Fitting a minibinder to bacterial NADH-quinone oxidoreductase

How does a small protein cover a surface where hydrophobic side chains, charges and backbone hydrogen-bonding groups lie side by side? Burying the first is favorable, but the others need partners to replace the water they lose. That is the problem posed by this site on bacterial NADH-quinone oxidoreductase.

Here is the target: MFPDVPRVPKALSRDYFNYRKRLQKGQSMPTEGQKKLLEELKNSFTRALPEGRITSGDYARTGCHLEVRMSDAGMRRIAREMKERRFHLETITAVDFPDSFELVYLYSTYYQDFCRVIARILISKEASPVSVSSIYPGACWLEREIYDFFGIRFTEHPDLRRILNPDNADYFPLLKTFGKTKLTEEIDDILC

Here is our 64-residue starting binder: GKELIAITARYIYDEDYVRVRIIGKFEHDGEEYRVIATLSARPEDAPEITAIRAIILALIILNH

Modelled complex:
Amino acid sequence: MFPDVPRVPKALSRDYFNYRKRLQKGQSMPTEGQKKLLEELKNSFTRALPEGRITSGDYARTGCHLEVRMSDAGMRRIAREMKERRFHLETITAVDFPDSFELVYLYSTYYQDFCRVIARILISKEASPVSVSSIYPGACWLEREIYDFFGIRFTEHPDLRRILNPDNADYFPLLKTFGKTKLTEEIDDILC
Amino acid sequence: GKELIAITARYIYDEDYVRVRIIGKFEHDGEEYRVIATLSARPEDAPEITAIRAIILALIILNH
Repeated sequence: MFPDVPRVPKALSRDYFNYRKRLQKGQSMPTEGQKKLLEELKNSFTRALPEGRITSGDYARTGCHLEVRMSDAGMRRIAREMKERRFHLETITAVDFPDSFELVYLYSTYYQDFCRVIARILISKEASPVSVSSIYPGACWLEREIYDFFGIRFTEHPDLRRILNPDNADYFPLLKTFGKTKLTEEIDDILC
Repeated sequence: GKELIAITARYIYDEDYVRVRIIGKFEHDGEEYRVIATLSARPEDAPEITAIRAIILALIILNH
């Protein structure tokens, strides 16, 4: 079972339930291929990240098969591992904690066996993590979104600039210190 | 547990594909957490399915 479900509008509740049920049914019994892939990943990550923490997940409960927590230095190494194994980079996001940012990279593959890996990096608010756009070109856009909304700068990014907010803005709307966000002005969506 | 306060989903149309940007606000123990994520929409998925993927990803991202 995925984590506790937030309140979902009635119009989407049936589709949400059916989608979760389909995912859980497909993952109730891991295939031999999935078991092999997960063992290979755990071994490879352990060798690549001596100070990293690798945790196996119950997909039904956590939404991922493998979680990796690491320092910034390991991110490109992990991205290369994922690319070699035909994982897609689903998204990059950030969480603003009082004294740090957490960057979250979500990778998945449906090539042979479905597998989802989440990589988490805790960084100081002054840190500039390295871009993974040299490995996943789609990260360019995602990293610009994170910069635009949180102010996190990615080193070695080919064109790091705002994407939605005004070019000359001196604020970052998703920081906890920002008094208003676009969320407050745009909360009406297909879910409500 | 974490509780969804608000979520916005916007479709970004390009020549040959569609992406969905979500921005979500969540509350936990009096603290507000904010996330942004952009996903590629699959041509076969209804908009409702893409929105559900976005909520599930937000929950995965915020599960500490």

The binder meets the target mainly through its second and third strands and its helix. All structures and outcomes here come from computed models of the complex, and none is measured. Each trial edits the best binder so far, which we call the incumbent.

Trial 1 makes p.Arg10Lys, p.Glu48Asn, p.Ile55Gln and p.Ile60Glu, and predicted binding is reduced. In the incumbent's helix, Glu48 rests against target Leu12 and Ile60 against target Gly63. The variant cannot be placed reliably, but burying a charge at position 60 is one plausible cost.

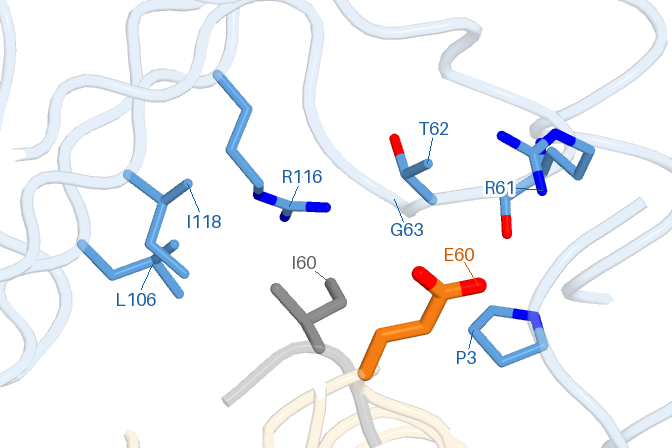
The edit p.Ile60Glu, overlaid on the incumbent's pose, with the old side chain gray, the new one orange and target residues, including Gly63 and Ile118, blue. In every panel, a dashed line is a polar contact in that particular model; a bond that most other predictions lack is treated as absent in the text.

Trial 2 combines p.Lys25Leu, p.Tyr33Val, p.Arg34Asp and p.Asn63Gly, and is predicted to impair binding severely. On the third strand, Tyr33 covers target Val95, Phe97 and Lys176, while Arg34 lies against target Leu174. Shorter side chains may forfeit that coverage, though there is no dependable model to check.

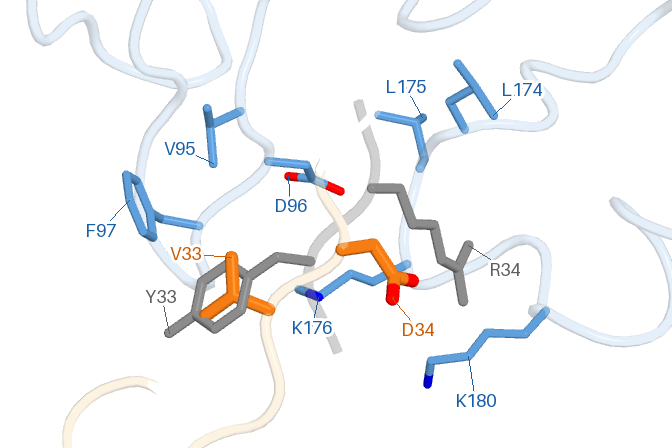
The edits p.Arg34Asp and p.Tyr33Val near target Val95, Phe97, Leu174 and Lys176.

Trial 3, with p.Arg10Gln, p.Ile23Val, p.Glu32Lys and p.Leu59Met, is expected to give a weaker binder. Ile23 on the second strand contacts target Phe149, whereas valine, one carbon smaller, only grazes target Leu174. The other edited positions make marginal contact at most, so this lost packing is the likeliest cause.

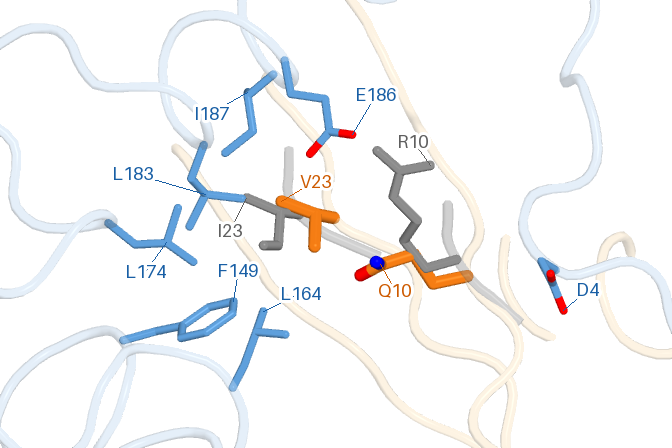
The edits p.Ile23Val and p.Arg10Gln near target Phe149, Leu164 and Leu174.

Trial 4 brings p.Ala6Gly, p.Arg34Met, p.Ala37Ile and p.Ile55Gly. Predicted binding is greatly reduced. The arginine beside target Leu174 is replaced, and flexible glycines enter a strand and the helix, possibly loosening the fold. The new contacts are uncertain.

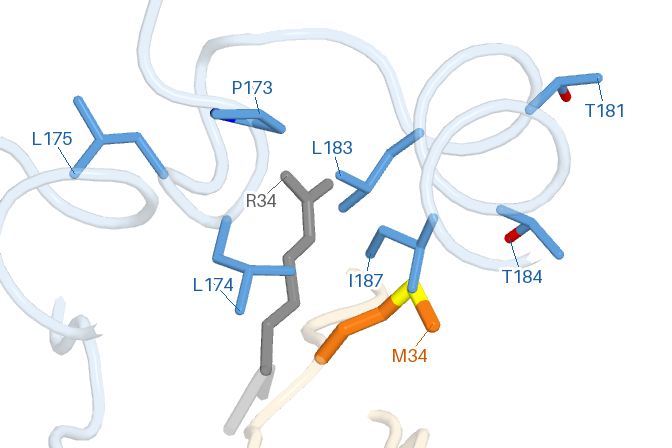
The edit p.Arg34Met near target Pro173, Leu174 and Thr184.

In trial 5, p.Glu3Ser, p.Ile36Val, p.Thr38Met and p.Ile61Ala are predicted to impair binding sharply. The incumbent's Thr38 hydrogen-bonds to target Glu145, Ile36 contacts target Phe149 and Leu174, and Ile61 meets target Thr93 and Val104. Removing a hydroxyl while shrinking two hydrophobic residues may explain why no convincing complex emerges.

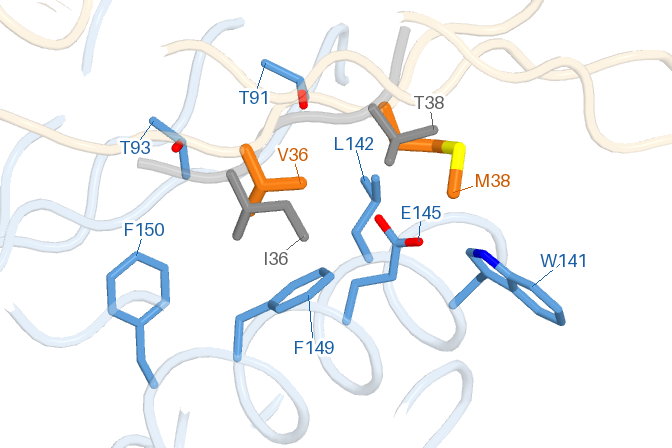
The edits p.Ile36Val and p.Thr38Met near target Thr91, Thr93, Glu145 and Phe149.

Trial 6 makes p.Arg10Gln, p.Lys25Arg, p.Ile56Leu and p.Leu57Lys, leaving predicted binding about unchanged. Arg25 gains a salt bridge to target Asp188, and Lys57 gains one to target Glu90 while retaining the contact with Leu106. Leu56 still meets target Tyr16 and Tyr19 and adds Arg20. Perhaps the new ion pairs only repay the cost of shedding water. We keep the incumbent.

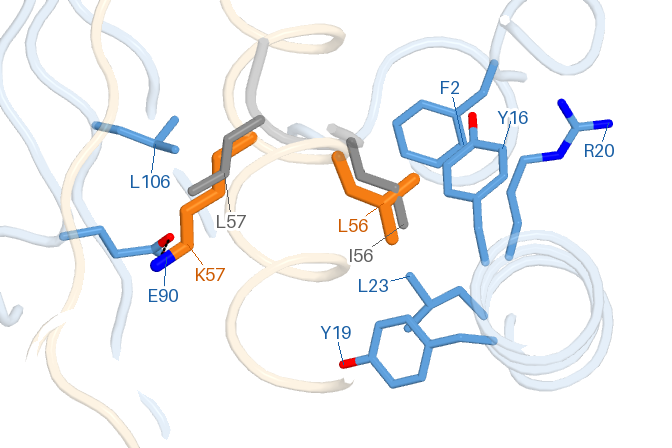
The edits p.Ile56Leu and p.Leu57Lys near target Tyr16, Tyr19, Glu90 and Leu106.

Trial 7 pairs p.Ser40Glu with p.Arg42Pro, and predicted binding is essentially unchanged. Binder position 40 has no lasting contact either way. Proline gives up only the loop's faint touch on target Tyr110, while binder Ile55 settles against target Tyr16. Neither edit is retained.

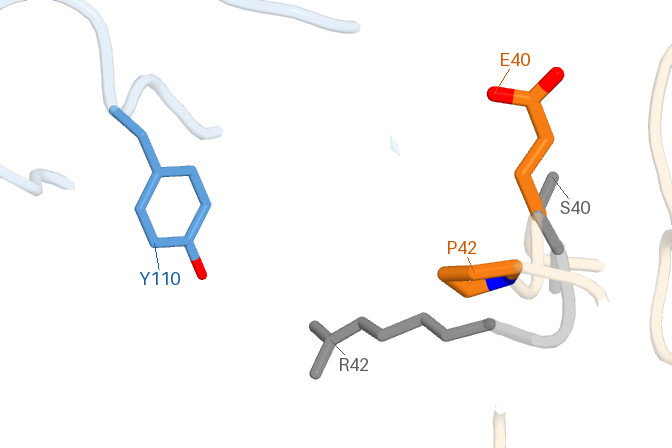
The edits p.Arg42Pro and p.Ser40Glu with target Tyr110.

Trial 8 tries p.Arg34Tyr and p.Ile36Asp, and the variant is expected to be a much weaker binder. Ile36 sits among target Glu145, Phe149 and Leu174. Although the variant's placement is unresolved, aspartate there would put a negative charge beside both hydrophobic groups and another carboxylate.

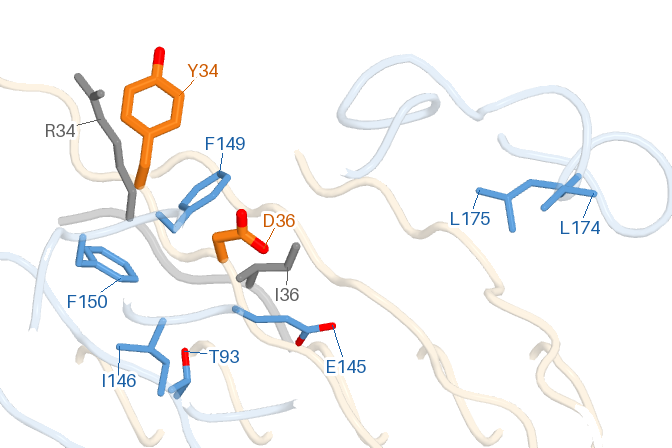
The edits p.Arg34Tyr and p.Ile36Asp near target Glu145, Phe149 and Leu174.

With p.Arg21His and p.Leu57Glu in trial 9, predicted binding is sharply reduced. Arg21 on the second strand forms a salt bridge with target Glu145, and Leu57 contacts target Leu106. No trustworthy arrangement is found; short, mostly neutral histidine probably cannot keep the bridge, and glutamate may be repelled by target Glu90.

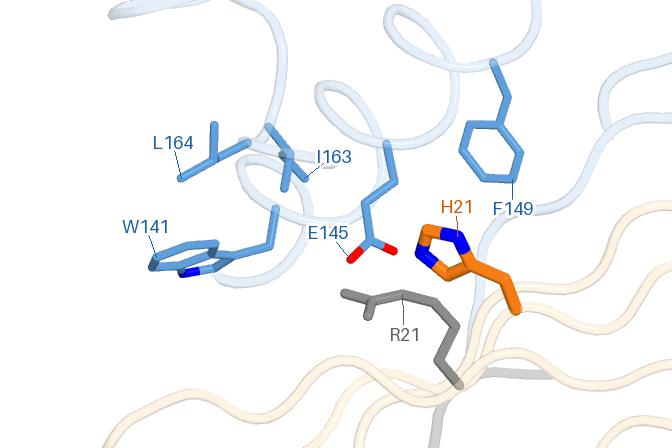
The edit p.Arg21His near target Trp141, Glu145 and Leu164.

Trial 10 combines p.Arg21Ile, p.Glu31Asp, p.Glu32Asp and p.Leu59Met, and is predicted to impair binding greatly. Isoleucine cannot form the ion pair with target Glu145, and shortening binder Glu31 may strain its bridge to target Lys176. We infer this from the old contacts, since the new complex is poorly defined.

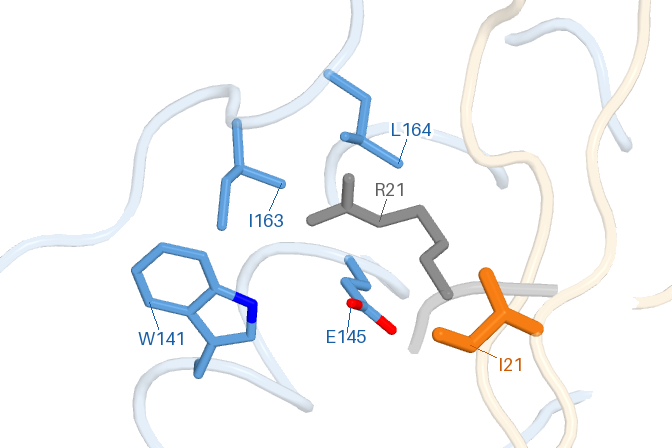
The edit p.Arg21Ile near target Glu145, Ile163 and Leu164.

Trial 11 introduces p.Ile7Asp, p.Arg19Tyr, p.Ile36His and p.Ile55Met. We expect a far weaker binder. Arg19 had leaned on target Trp141, and a polar ring may fit badly where Ile36 met target Phe149 and Leu174. Without a credible model, the cause stays open.

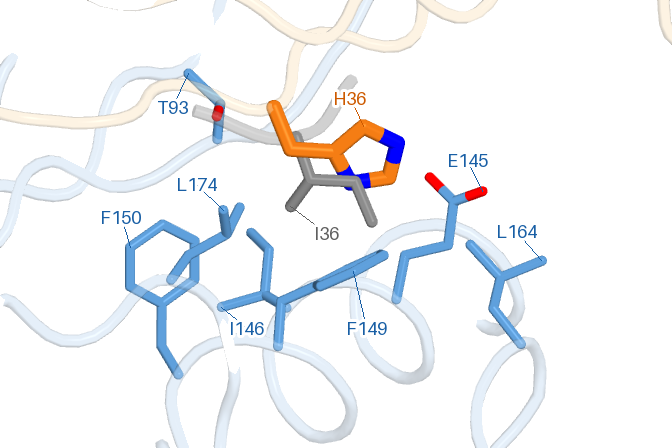
The edit p.Ile36His near target Glu145, Phe149 and Leu174.

Trial 12 pairs p.Ile36Leu with p.Ile60Val, and predicted binding is improved. Both positions keep their backbone hydrogen bonds, to target Thr93 and Arg120 respectively. Leu36 gives up target Phe149, which binder Arg21 now contacts, while binder Thr38 and Ile61 gain packing against target Glu145 and Leu106. These modest changes in hydrophobic shape may let the neighbors seat better, though we cannot divide the credit. Both edits enter the new incumbent.

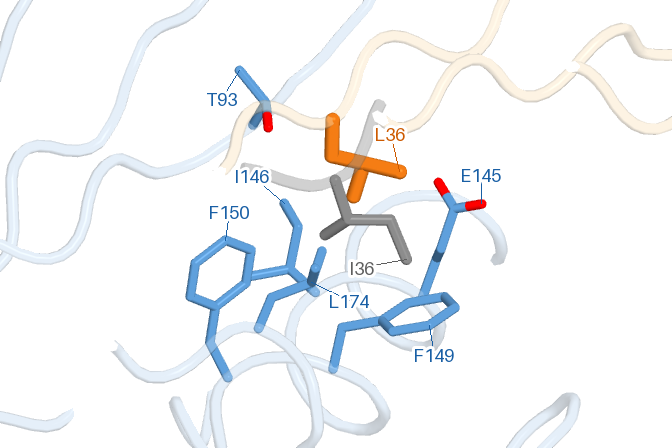
The edit p.Ile36Leu near target Thr93, Glu145, Phe149 and Leu174.

Trial 13 makes p.Ala9Asn, p.Tyr11Met, p.Ile23Leu and p.Leu39Gln, and predicted binding is greatly reduced. Position 23 trades target Phe149 and Leu191 for Ile187, and position 39 nearly loses target Glu90. The whole binder shifts, separating its Arg21 from target Phe149 and its Leu57 and Ile61 from target Leu106, so the damage appears to spread beyond the edits.

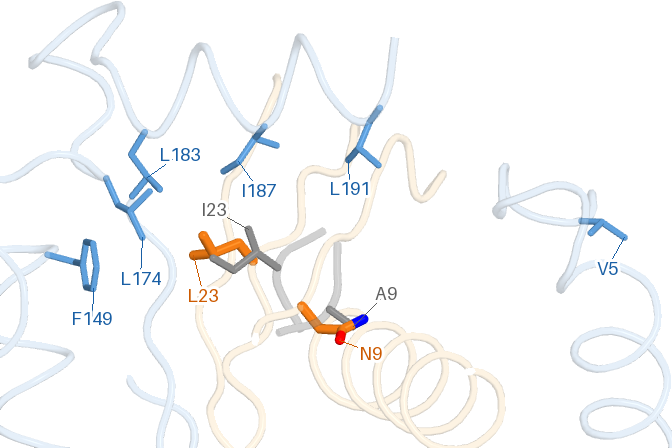
The edits p.Ile23Leu and p.Ala9Asn near target Phe149, Ile187 and Leu191.

In trial 14, p.Tyr33Leu and p.Ala37Ser are predicted to impair binding severely. Tyr33 lies against target Phe97, whereas Ala37 has no persistent partner. Losing the aromatic pairing is a reasonable suspicion, but the variant's position is uncertain and the serine may contribute.

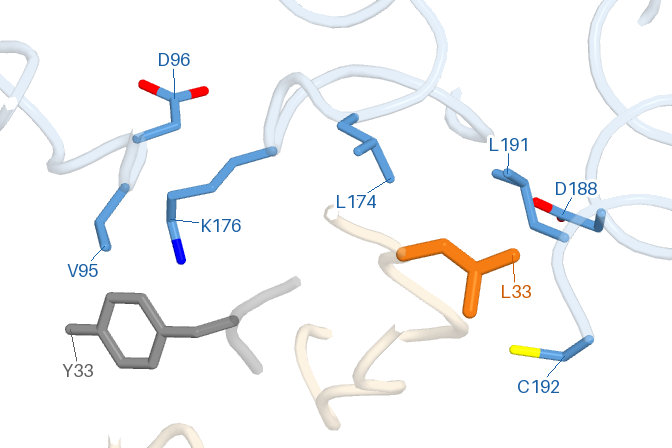
The edit p.Tyr33Leu, overlaid on the incumbent's pose, near target Val95, Asp96 and Lys176.

Trial 15 brings p.Arg10Gln, p.Ser40Glu, p.Leu57Ile and p.Ile61Val, and the variant is expected to be a stronger binder. In the helix, Ile57 keeps target Leu106 but releases Glu90 and Arg116, while Val61 keeps target Thr93, Val104 and Arg120 but releases Leu106. Gln10 loses a hydrogen bond to the backbone of target Ile190, and Glu40 finds no regular partner. The gains lie elsewhere: binder Leu39, Ile56 and Val60 now reach target Thr91, Leu23 and Ile118, respectively. The helix may be settling more snugly. All four edits are carried forward.

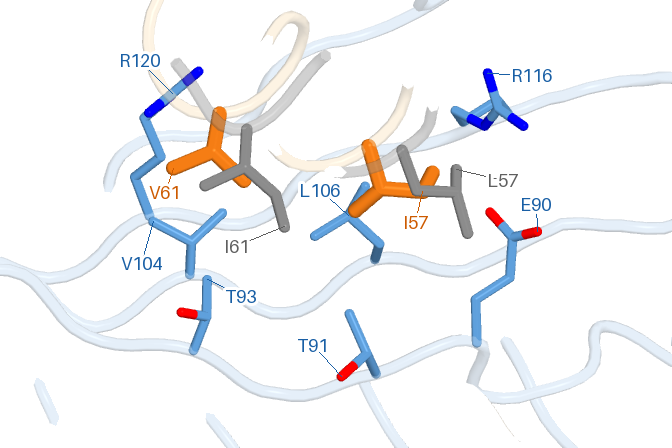
The edits p.Ile61Val and p.Leu57Ile near target Thr93, Val104, Leu106 and Arg120.

Trial 16 tries p.Leu4Met, p.Tyr11Gln, p.Arg19Glu and p.Phe26Gly. Predicted binding is sharply reduced. On the second strand, Arg19 contacts target Trp141 and Phe26 contacts target Val95. No reliable complex results, perhaps because a carboxylate suits an aromatic face poorly and glycine offers no side chain for packing.

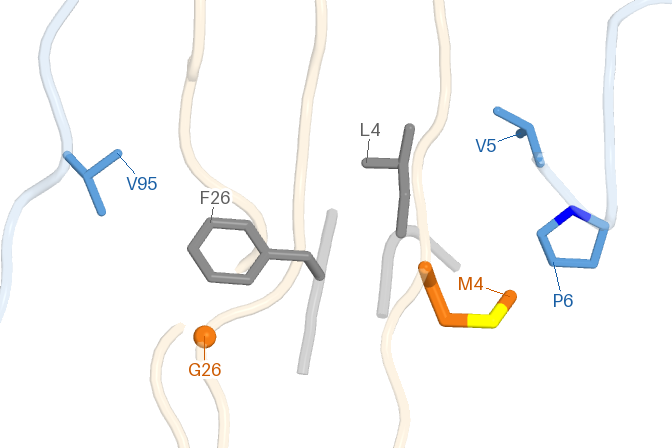
The edits p.Leu4Met and p.Phe26Gly, overlaid on the incumbent's pose, near target Val5, Pro6 and Val95.

Trial 17, with p.Ala6Met, p.Ile7Met, p.Ile57Lys and p.Asn63Glu, is expected to give a much weaker binder. Of the original residues, only Ile57 makes substantial contact, with target Leu106, and the new geometry is unclear. Lysine at this position was tolerated in trial 6, so the contacts alone do not explain the result.

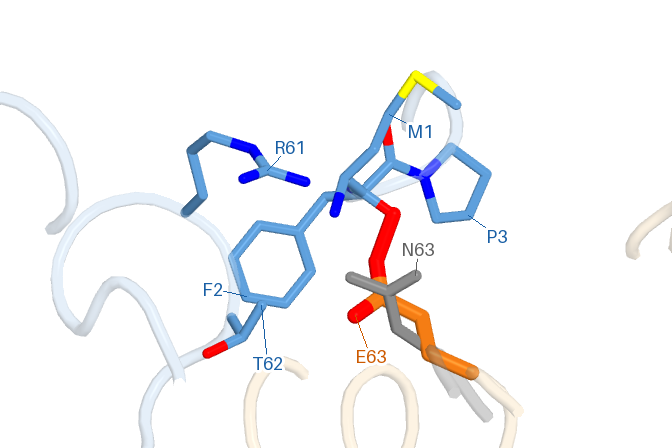
The edit p.Asn63Glu near target Phe2, Arg61 and Thr62.

Trial 18 combines p.Arg34Leu, p.Leu36Met, p.Arg42Gln and p.Ile55Val, and is predicted to impair binding greatly. Leu34 still meets target Leu174 but cannot make arginine's hydrogen bonds to the backbone of target Pro173 and Gly179. The binder shifts, Met36 lacks the backbone bond to target Thr93, and position 55 leaves target Tyr16. New packing against target Val95 and a salt bridge to target Asp188 apparently do not compensate.

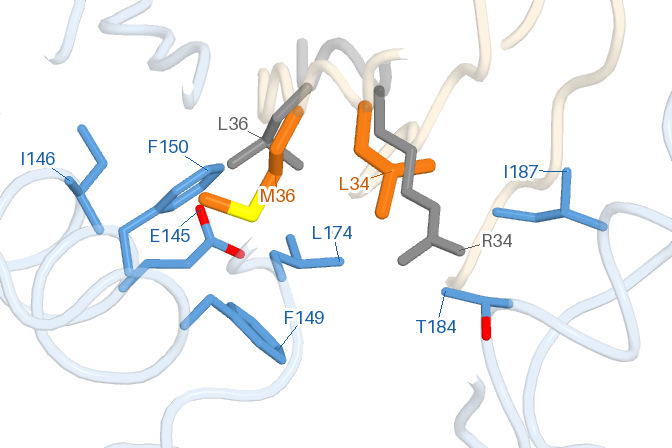
The edits p.Leu36Met and p.Arg34Leu near target Phe149, Phe150, Leu174 and Thr184.

The best design is therefore that of trial 15, with predicted binding greatly improved over the start. It carries p.Arg10Gln, p.Ile36Leu, p.Ser40Glu, p.Leu57Ile, p.Ile60Val and p.Ile61Val.

Here is its sequence: GKELIAITAQYIYDEDYVRVRIIGKFEHDGEEYRVLATLEARPEDAPEITAIRAIIIALVVLNH

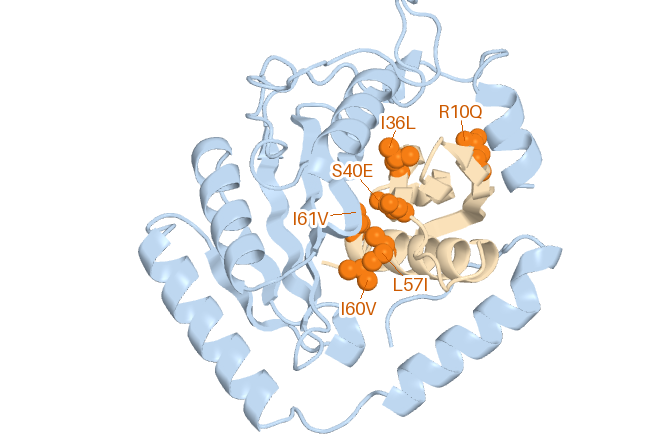
The whole final complex, with the target pale blue, the binder pale orange and the side chains that differ from the start as orange spheres.

So what does this target want? Bearing in mind that the edits always came in groups, the predictions favor a strand whose backbone bonds to target Thr91 and Thr93. Along it, they favor an aromatic residue at 33 for target Phe97, arginine at 34 for the backbone of the target's loop, an aliphatic residue such as leucine at 36, and a hydroxyl at 38 for target Glu145. Nearby, binder Arg21 and Glu31 pair with target Glu145 and Lys176, while binder Arg19 and Phe26 cover target Trp141 and Val95.

On the helix, the predictions favor branched hydrophobic side chains: isoleucines at 52 and 56 against target Tyr16 and Tyr19, isoleucine at 57 against target Leu106, and valines at 60 and 61, whose backbones bond to target Arg120. They argue against charged or polar residues at binder positions 36 and 60, against removing the arginines at 21 and 34 or the ring at 33, and against trading established hydrogen bonds for extra hydrophobic contact.